# Side-chain replacements in a nanobody against RaiA

The target is the ribosome-associated translation inhibitor RaiA from Gemmatimonadota.

Target sequence: MDVPPEIAFRGLEPTDALKSRILEGIDDLEEVHSRMVSCRVVVEDTTPGRTSGKVFRVRVDVGIPGNSLVVDWKPETDDDVVDADQAIRNAFSVARRRLRKAGEKTRAGL

Starting nanobody (VHH), numbered sequentially along the chain: QVQLQESGGGLVQAGGSLRLSCAASGNTSSIFIMGWYRQAPGKEREFVAAIFRNGYTLYADSVKGRFTISRDNAKNTVYLQMNSLKPEDTAVYYCASLRRKYWGQGTQVTVSS

Structure prediction before any mutation:
């Protein structure tokens, strides 16, 4: 990875536990695609007005040679709302799957 | 198939310094991010510092400005320089690969008042 990773928190306190979760996610992506150039992670509290419970959005921007991949994870329904730790894990699970497919497509010459 | 061994722990007075080492052996080319964690009695293990292969570093807020993580790629060794130590830094310190696959056995750091 050629550029320092960017990790940002918007609307919530950046705890050491969440930082560690993000680092694990970045490490997992590098395992799948060792030619990763850059990685930017934004964790945002998007909870509307006064509600019971937090709503988190996680964006993972991955740069690879000749392309980029953006995962913008948010709950699909109110029943899918999770805490920040799980939201981060969900976003990286999606990013890992898409990054693996991108690597397979490149090797296949598509 | 990576082994991690911590060293450099001990007893030190508040305000003192220690340098921890984490020697890696085995298939170390697979290690992208190395980290230090610590666990105090009755508490969960917590993040302290991490270093990427490219030299980028990240610190827990409680240690920022006092601790410095570094690496020597030729020796496959990661260091934690701990300055201005406080009694609340007392813990077992663990070196880890951040994929959670590989952990060291831990080294005790005790800071007396």
């Amino acid at each position: 990875m050629d550029v320092p990773p960017e990790i940002a928190f918007r609307g919530l306190e950046p705890t050491d536990a969440l930082k560690s979760r993000i680092l694990e996610g970045i490490d997992d992506l590098e395992e799948v695609h060792s030619r990763m150039v850059s990685c930017r992670v934004v964790v945002e509290d998007t909870t509307p007005g006064r509600t019971s419970g937090k709503v988190f959005r996680v964006r993972v921007d991955v740069g690879i040679p000749g392309n980029s991949l953006v995962v913008d994870w948010k709950p699909e329904t109110d029943d899918d709302v999770v805490d920040a730790d799980q939201a981060i894990r969900n976003a990286f699970s999606v990013a890992r799957r898409r990054l693996r497919k991108a690597g397979e497509k490149t090797r296949a010459g598509l | 198939q990576v082994q991690l061994q911590e060293s450099g722990g001990g007893l030190v007075q508040a305000g003192g310094s220690l340098r921890l080492s984490c020697a890696a052996s085995g298939n170390t080319s697979s290690i992208f991010i190395m980290g230090w964690y610590r666990q105090a009695p009755g508490k969960e293990r917590e993040f302290v510092a991490a270093i990427f292969r490219n030299g980028y570093t990240l610190y827990a807020d409680s240690v920022k400005g006092r601790f410095t993580i570094s690496r020597d790629n030729a020796k496959n060794t990661v260091y934690l320089q701990m300055n201005s130590l406080k009694p609340e830094d007392t813990a077992v310190y663990y070196c880890a690969s951040l994929r959670r696959k590989y952990w060291g056995q831990g080294t005790q750091v005790t800071v007396s008042s």

All structures and binding outcomes here are computer predictions, not measurements.

## 1. Mutant L98I

Against the target, the L98I form is predicted to perform on a par with the starting design. Binder L98, in CDR3, rests against target L23. Isoleucine keeps that hydrophobic contact and also reaches target E24, while binder K64 comes near the like charge of target K19. These shifts bring no net benefit, and leucine stays.

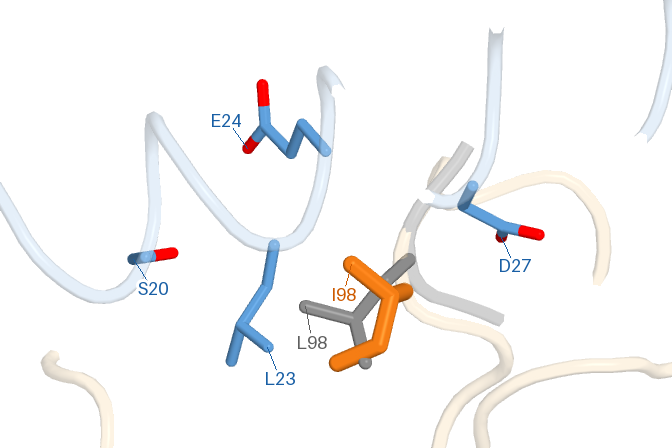
L98I beside target S20, L23, E24 and D27, with the old side chain in gray, the new one in orange and target residues in blue. In every panel, a dashed line is a polar contact in that particular model; only those that persist from model to model count as bonds in the text.

## 2. Mutant I33K

Predicted affinity for the I33K variant drops sharply from that of the starting design. Binder I33, in CDR1, lies against target D27. A lysine might seem a natural partner for that acid, but the mutant cannot be placed reliably on the target, so there are no new contacts to read. Possibly the site is too enclosed for a long, charged side chain. I33 is retained.

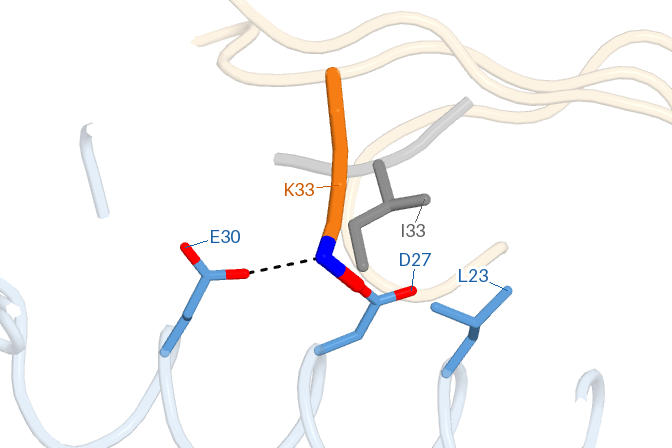
The I33K replacement with target L23, D27 and E30.

## 3. Mutant Y56R

The computed outcome of Y56R is a large loss of binding. Binder Y56, in CDR2, sits against target P4 and P5 in the N-terminal loop, and aromatic rings generally pair well with proline. No dependable structure emerges for the arginine mutant, so loss of that pairing is only a plausible explanation. The starting design remains the best so far.

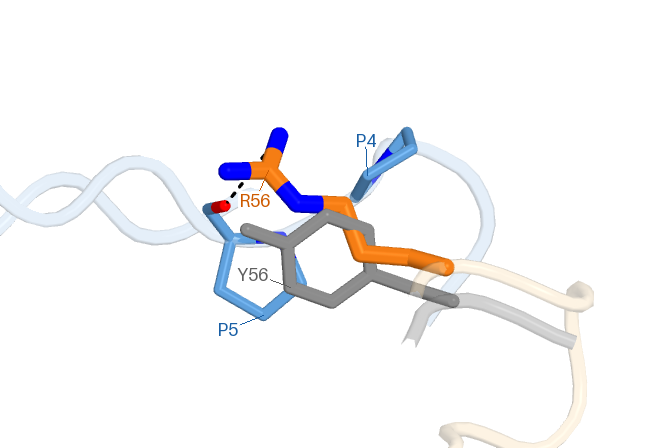
The Y56R replacement with target P4 and P5.

## 4. Mutant F32M

For the F32M variant, modelled binding is weaker than that of the starting design. Binder F32, in CDR1, touches target M1, D27 and E30. Methionine keeps E30 and finds I26 but gives up M1 and D27, and binder F47 loses touch with target S20. A flexible chain probably covers this surface less well than a broad ring does, and F32 is kept.

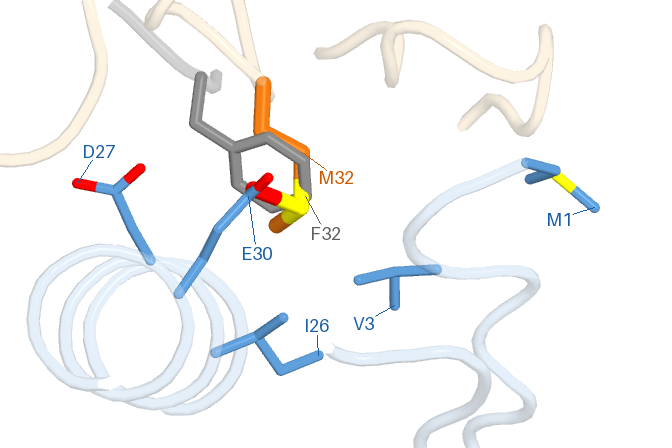
F32M among target M1, V3, I26, D27 and E30.

## 5. Mutant L58V

The binder bearing L58V is predicted to stick to the target better than the starting design. Binder L58, in CDR2, contacts target K19 and L23, whereas the shorter valine touches only L23. The contacts alone do not explain the gain, though a compact side chain may leave target K19 more room. L58V is carried forward as the best design so far.

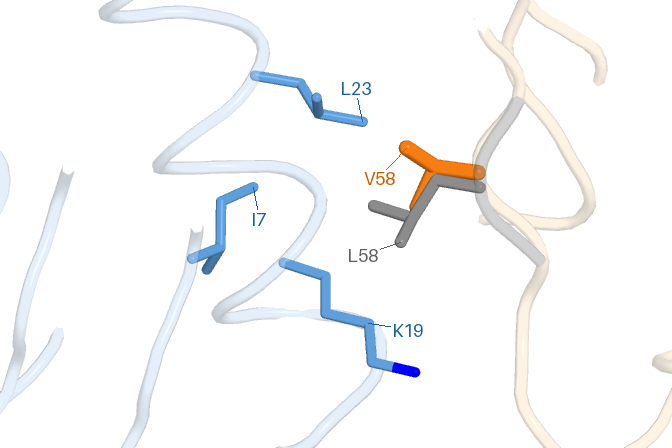
L58V beside target I7, K19 and L23.

## 6. Mutant F52L

The predicted affinity conferred by F52L trails that of the best design so far. Binder F52, in CDR2, spans target M1 and P5 in the loop and L23 and I26 in the helix. Leucine reaches only P5. Binder Y59 also loses its backbone hydrogen bond to target K19, and binder N54 shifts its hydrogen bond from the backbone of target M1 to that of V3. The ring appears to be needed to bridge loop and helix, and it stays.

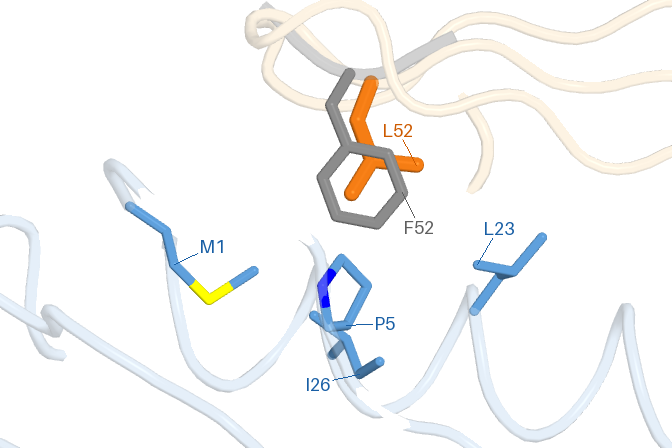
F52L among target M1, P5, L23 and I26.

## 7. Mutant R100T

Against the target, the R100T form is expected to perform about as well as the best design so far. Binder R100, in CDR3, forms a salt bridge with target E24 but also lies near the positive charge of target R21. Threonine makes no lasting contact with the target. Removing an attraction and a repulsion together may roughly cancel out. The replacement is not adopted.

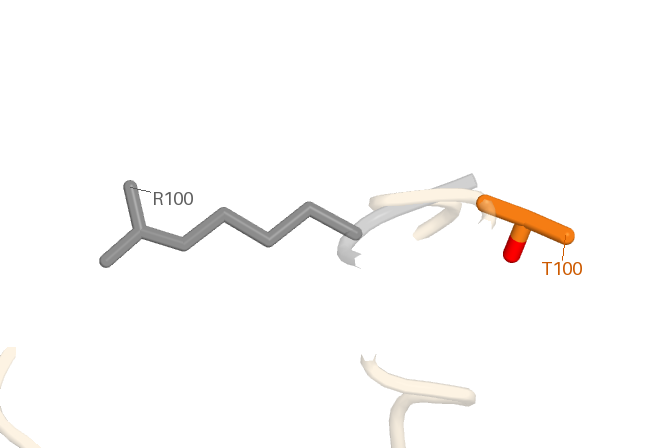
R100T with the old binder laid onto the new pose, and no target residue near enough to be drawn.

## 8. Mutant R99N

Predicted affinity for the R99N variant goes up. Binder R99, in CDR3, lies along target D27, D28 and E31, forming salt bridges with D27 and E31. Asparagine keeps only the contact and backbone hydrogen bond with D27.

Nearby, binder F32 moves from target M1 and D27 to E31 and S34, binder I33 gains target I26, and binder R53 loses its salt bridge with target E30. The smaller residue seems to let CDR1 settle against the helix in a way that outweighs the lost charge pairs. The best design so far becomes L58V/R99N.

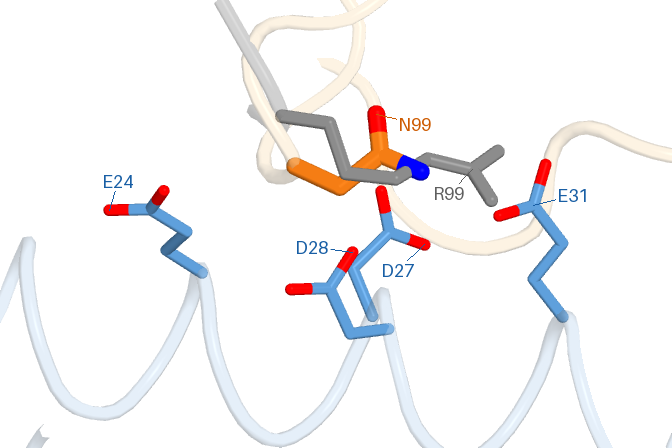
R99N beside target E24, D27, D28 and E31.

## 9. Mutant V58E

The modelled outcome of V58E is no real change in binding. Glutamate at this CDR2 position touches target L23 as valine does, presumably through the nonpolar part of its side chain. No salt bridge with nearby target K19 appears, so the charge seems tolerated without being useful. Valine is kept.

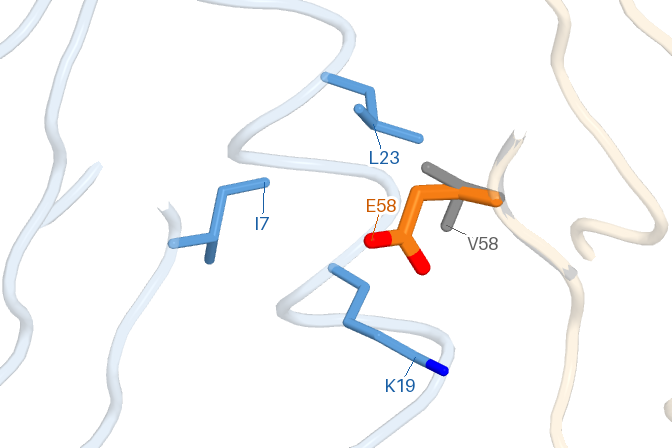
V58E beside target I7, K19 and L23.

## 10. Mutant I33V

For the I33V variant, predicted binding is far weaker than that of the best design so far. Binder I33 now touches target I26 and D27 and makes a backbone hydrogen bond to D27. Valine preserves the interactions with D27 but, being one carbon smaller, no longer reaches I26. A new hydrogen bond from binder N99 to target E31 does not compensate. This suggests that a close hydrophobic fit matters greatly here, and I33 stays.

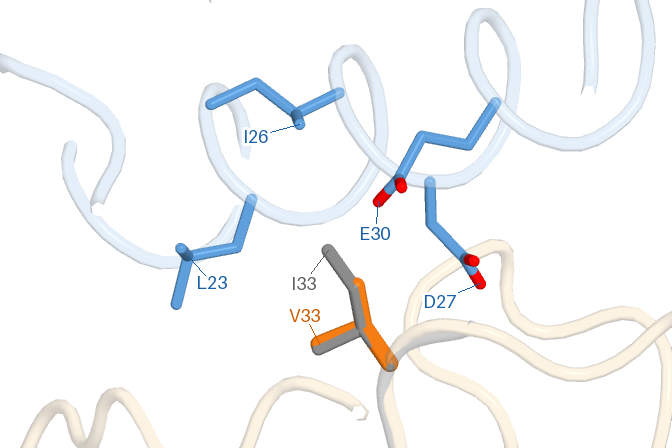
I33V among target L23, I26, D27 and E30.

## 11. Mutant L98I on the L58V/R99N background

The binder bearing L98I is now predicted to stick less well than the best design so far. In this background, binder L98 touches target L23 and D27 and makes a backbone hydrogen bond to D27. Isoleucine adds contact with target E24 but loses that bond. Binder F32 also parts from target E31 and S34, and binder I33 from target I26.

The same replacement is neutral in the starting design, perhaps because that design does not have these interactions to lose. It is again set aside.

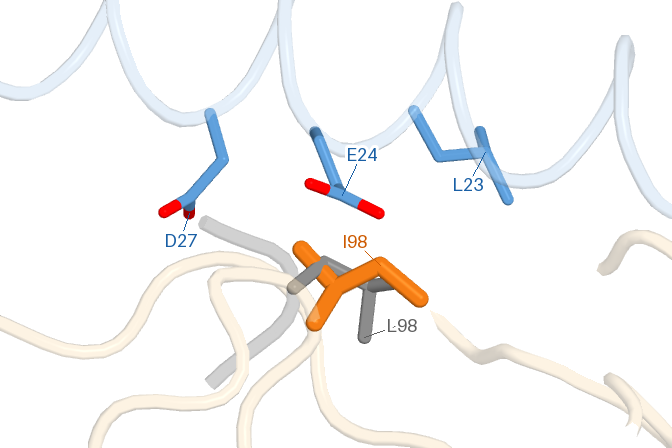
L98I beside target L23, E24 and D27.

## 12. Mutant L98A

The computed affinity conferred by L98A exceeds that of the best design so far. Despite its size, alanine keeps the contacts with target L23 and D27 and the backbone hydrogen bond to D27. Binder N99 gains a hydrogen bond to target D28 and binder K101 reaches target E31, although binder Y37 loses its hydrogen bond to target S20. Less bulk probably lets CDR3 lie closer along the helix. L58V/L98A/R99N is carried forward.

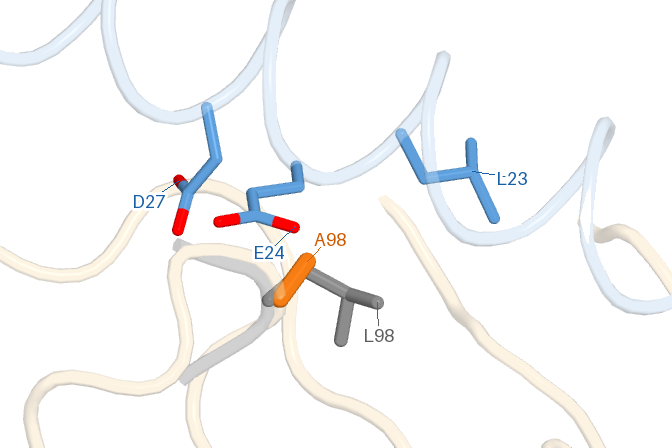
L98A beside target L23, E24 and D27.

## 13. Mutant N54V

Against the target, the N54V form is modelled as performing on a par with the best design so far. Binder N54, in CDR2, hydrogen bonds to the backbone of target M1 and V3. Valine cannot make those bonds and leans on target D2 instead, while binder K101 loses contact with target E31. Hydrogen bonds at a presumably mobile chain end may be worth little. N54 is retained.

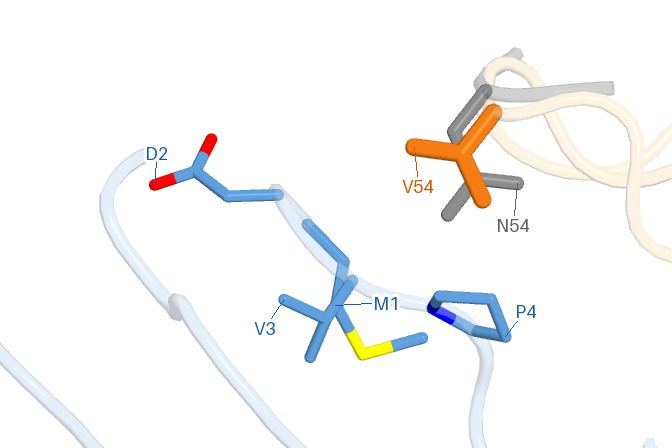
N54V alongside target M1, D2, V3 and P4.

## 14. Mutant N99G

Predicted affinity for the N99G variant goes down. Glycine keeps the backbone hydrogen bond to target D27, but lacks asparagine's close fit against D27 and its hydrogen bond to target D28. Binder A98 also loses its backbone bond to D27, and binder K101 leaves target E31. A short polar side chain seems to steady CDR3 in a way that flexible glycine cannot. N99 stays.

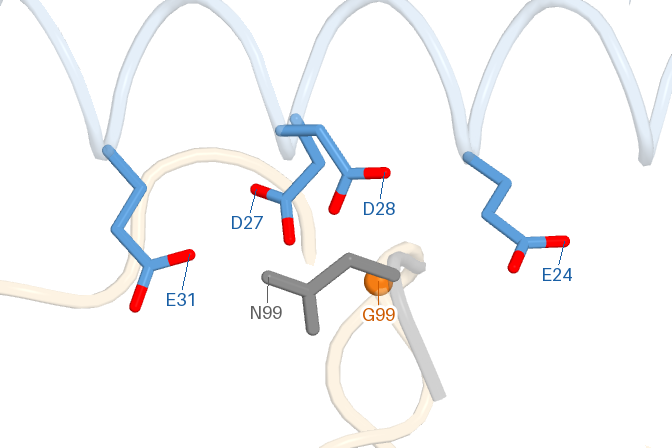
N99G beside target E24, D27, D28 and E31.

## 15. Mutant I33N

The predicted outcome of I33N is a loss of binding. Asparagine forms hydrogen bonds to target D27 and E30, but gives up isoleucine's contact with target I26 and its backbone bond to D27. Binder A98 loses both its contact with target L23 and its own backbone bond to D27. New polar contacts apparently do not replace the hydrophobic fit, although they may explain why the loss is milder than with valine. I33 is kept.

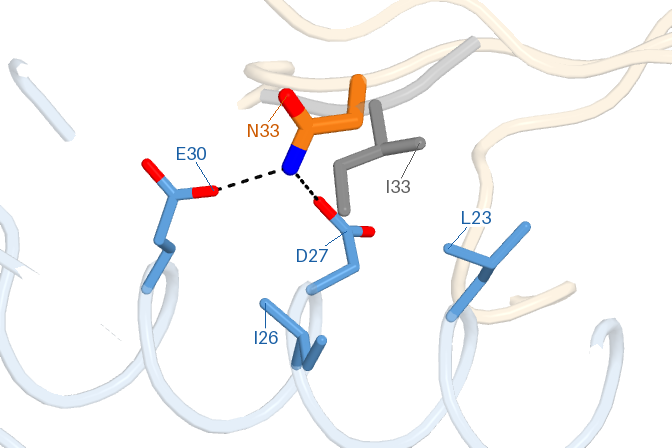
I33N among target L23, I26, D27 and E30.

## 16. Mutant N99R

For the N99R variant, which restores the starting residue, computed binding is far weaker than that of the best design so far. Arginine regains salt bridges with target D27 and E31, but the backbone hydrogen bond to D27 and the hydrogen bond to D28 disappear. Binder F32 returns from target E31 and S34 to M1, and binder N54 loses its bond to target V3. As in mutant 8, fit appears to count for more than charge pairing here. N99 is retained.

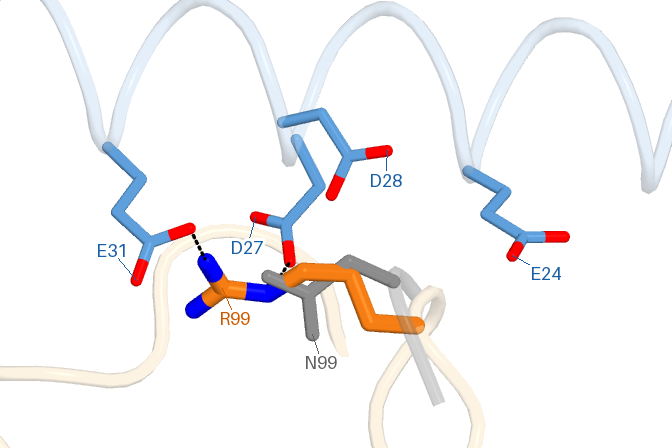
N99R beside target E24, D27, D28 and E31.

## 17. Mutant A50Y

The binder bearing A50Y is expected to stick less well than the best design so far. Binder A50, in CDR2, only grazes target L23. Tyrosine lies against target S20 and L23 and hydrogen bonds to S20, and binder I33 and N99 pick up contacts with target L23 and D28, respectively.

In exchange, binder F47 shifts from target L23 to D16, binder F52 loses target I26, and binder N54 loses its bond to target V3. The large ring probably displaces well-placed neighbours. Alanine stays.

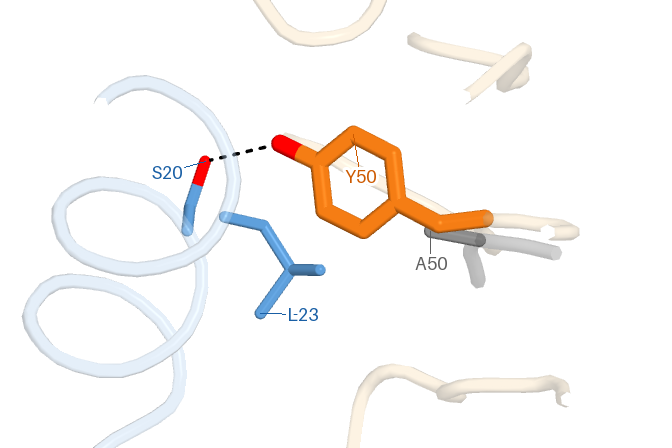
The A50Y replacement with target S20 and L23.

## 18. Mutant A98H

The predicted affinity conferred by A98H falls far short of that of the best design so far. Histidine touches target L23 and E24 but loses alanine's contact and backbone hydrogen bond with target D27. Binder F32 slips from target E31 and S34 back to M1, and binder I33 loses target I26. The pattern resembles mutant 11 and suggests that a ring or a branch near the backbone at position 98 disturbs both CDR3 and CDR1. A98 is kept.

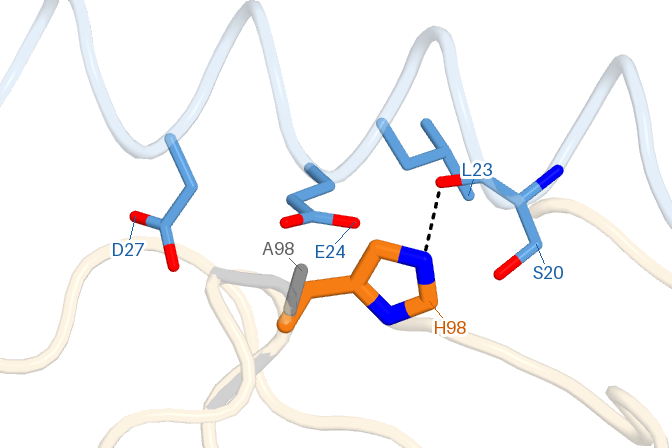
A98H beside target S20, L23, E24 and D27.

## The final design and what the target favors

The best design overall is L58V/L98A/R99N, which is predicted to bind far better than the starting nanobody. Each of its replacements makes a side chain smaller.

Final sequence: QVQLQESGGGLVQAGGSLRLSCAASGNTSSIFIMGWYRQAPGKEREFVAAIFRNGYTVYADSVKGRFTISRDNAKNTVYLQMNSLKPEDTAVYYCASANRKYWGQGTQVTVSS

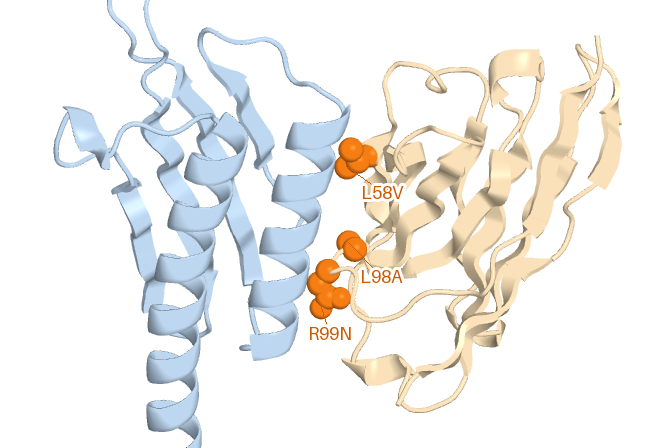
The whole final complex, with the target in pale blue, the binder in pale orange and the side chains of L58V/L98A/R99N as orange spheres.

The predictions favor a binder that fits closely against the target helix around L23, I26 and D27, with the backbone of binder positions 33, 98 and 99 hydrogen bonded to D27. Among the residues tried, this works best with isoleucine at 33 to reach target I26, a small alanine at 98 and a short, polar asparagine at 99. Aromatic rings are preferred around this core: binder F32 against target E30, E31 and S34, binder F52 between the target's loop and helix, and binder Y56 against target P4 and P5. Binder position 58 does better with valine than leucine and also accepts glutamate, while positions 54 and 100 each tolerate the replacement tried.

The predictions disfavor bulky rings at binder positions 50 and 98, replacing the aromatic residues at 32, 52 and 56, a shorter or polar residue at 33, and glycine at 99. They also disfavor lysine at 33 and arginine at 99, even though the facing target surface is acidic. At these positions, a close fit appears to matter more than an opposite charge.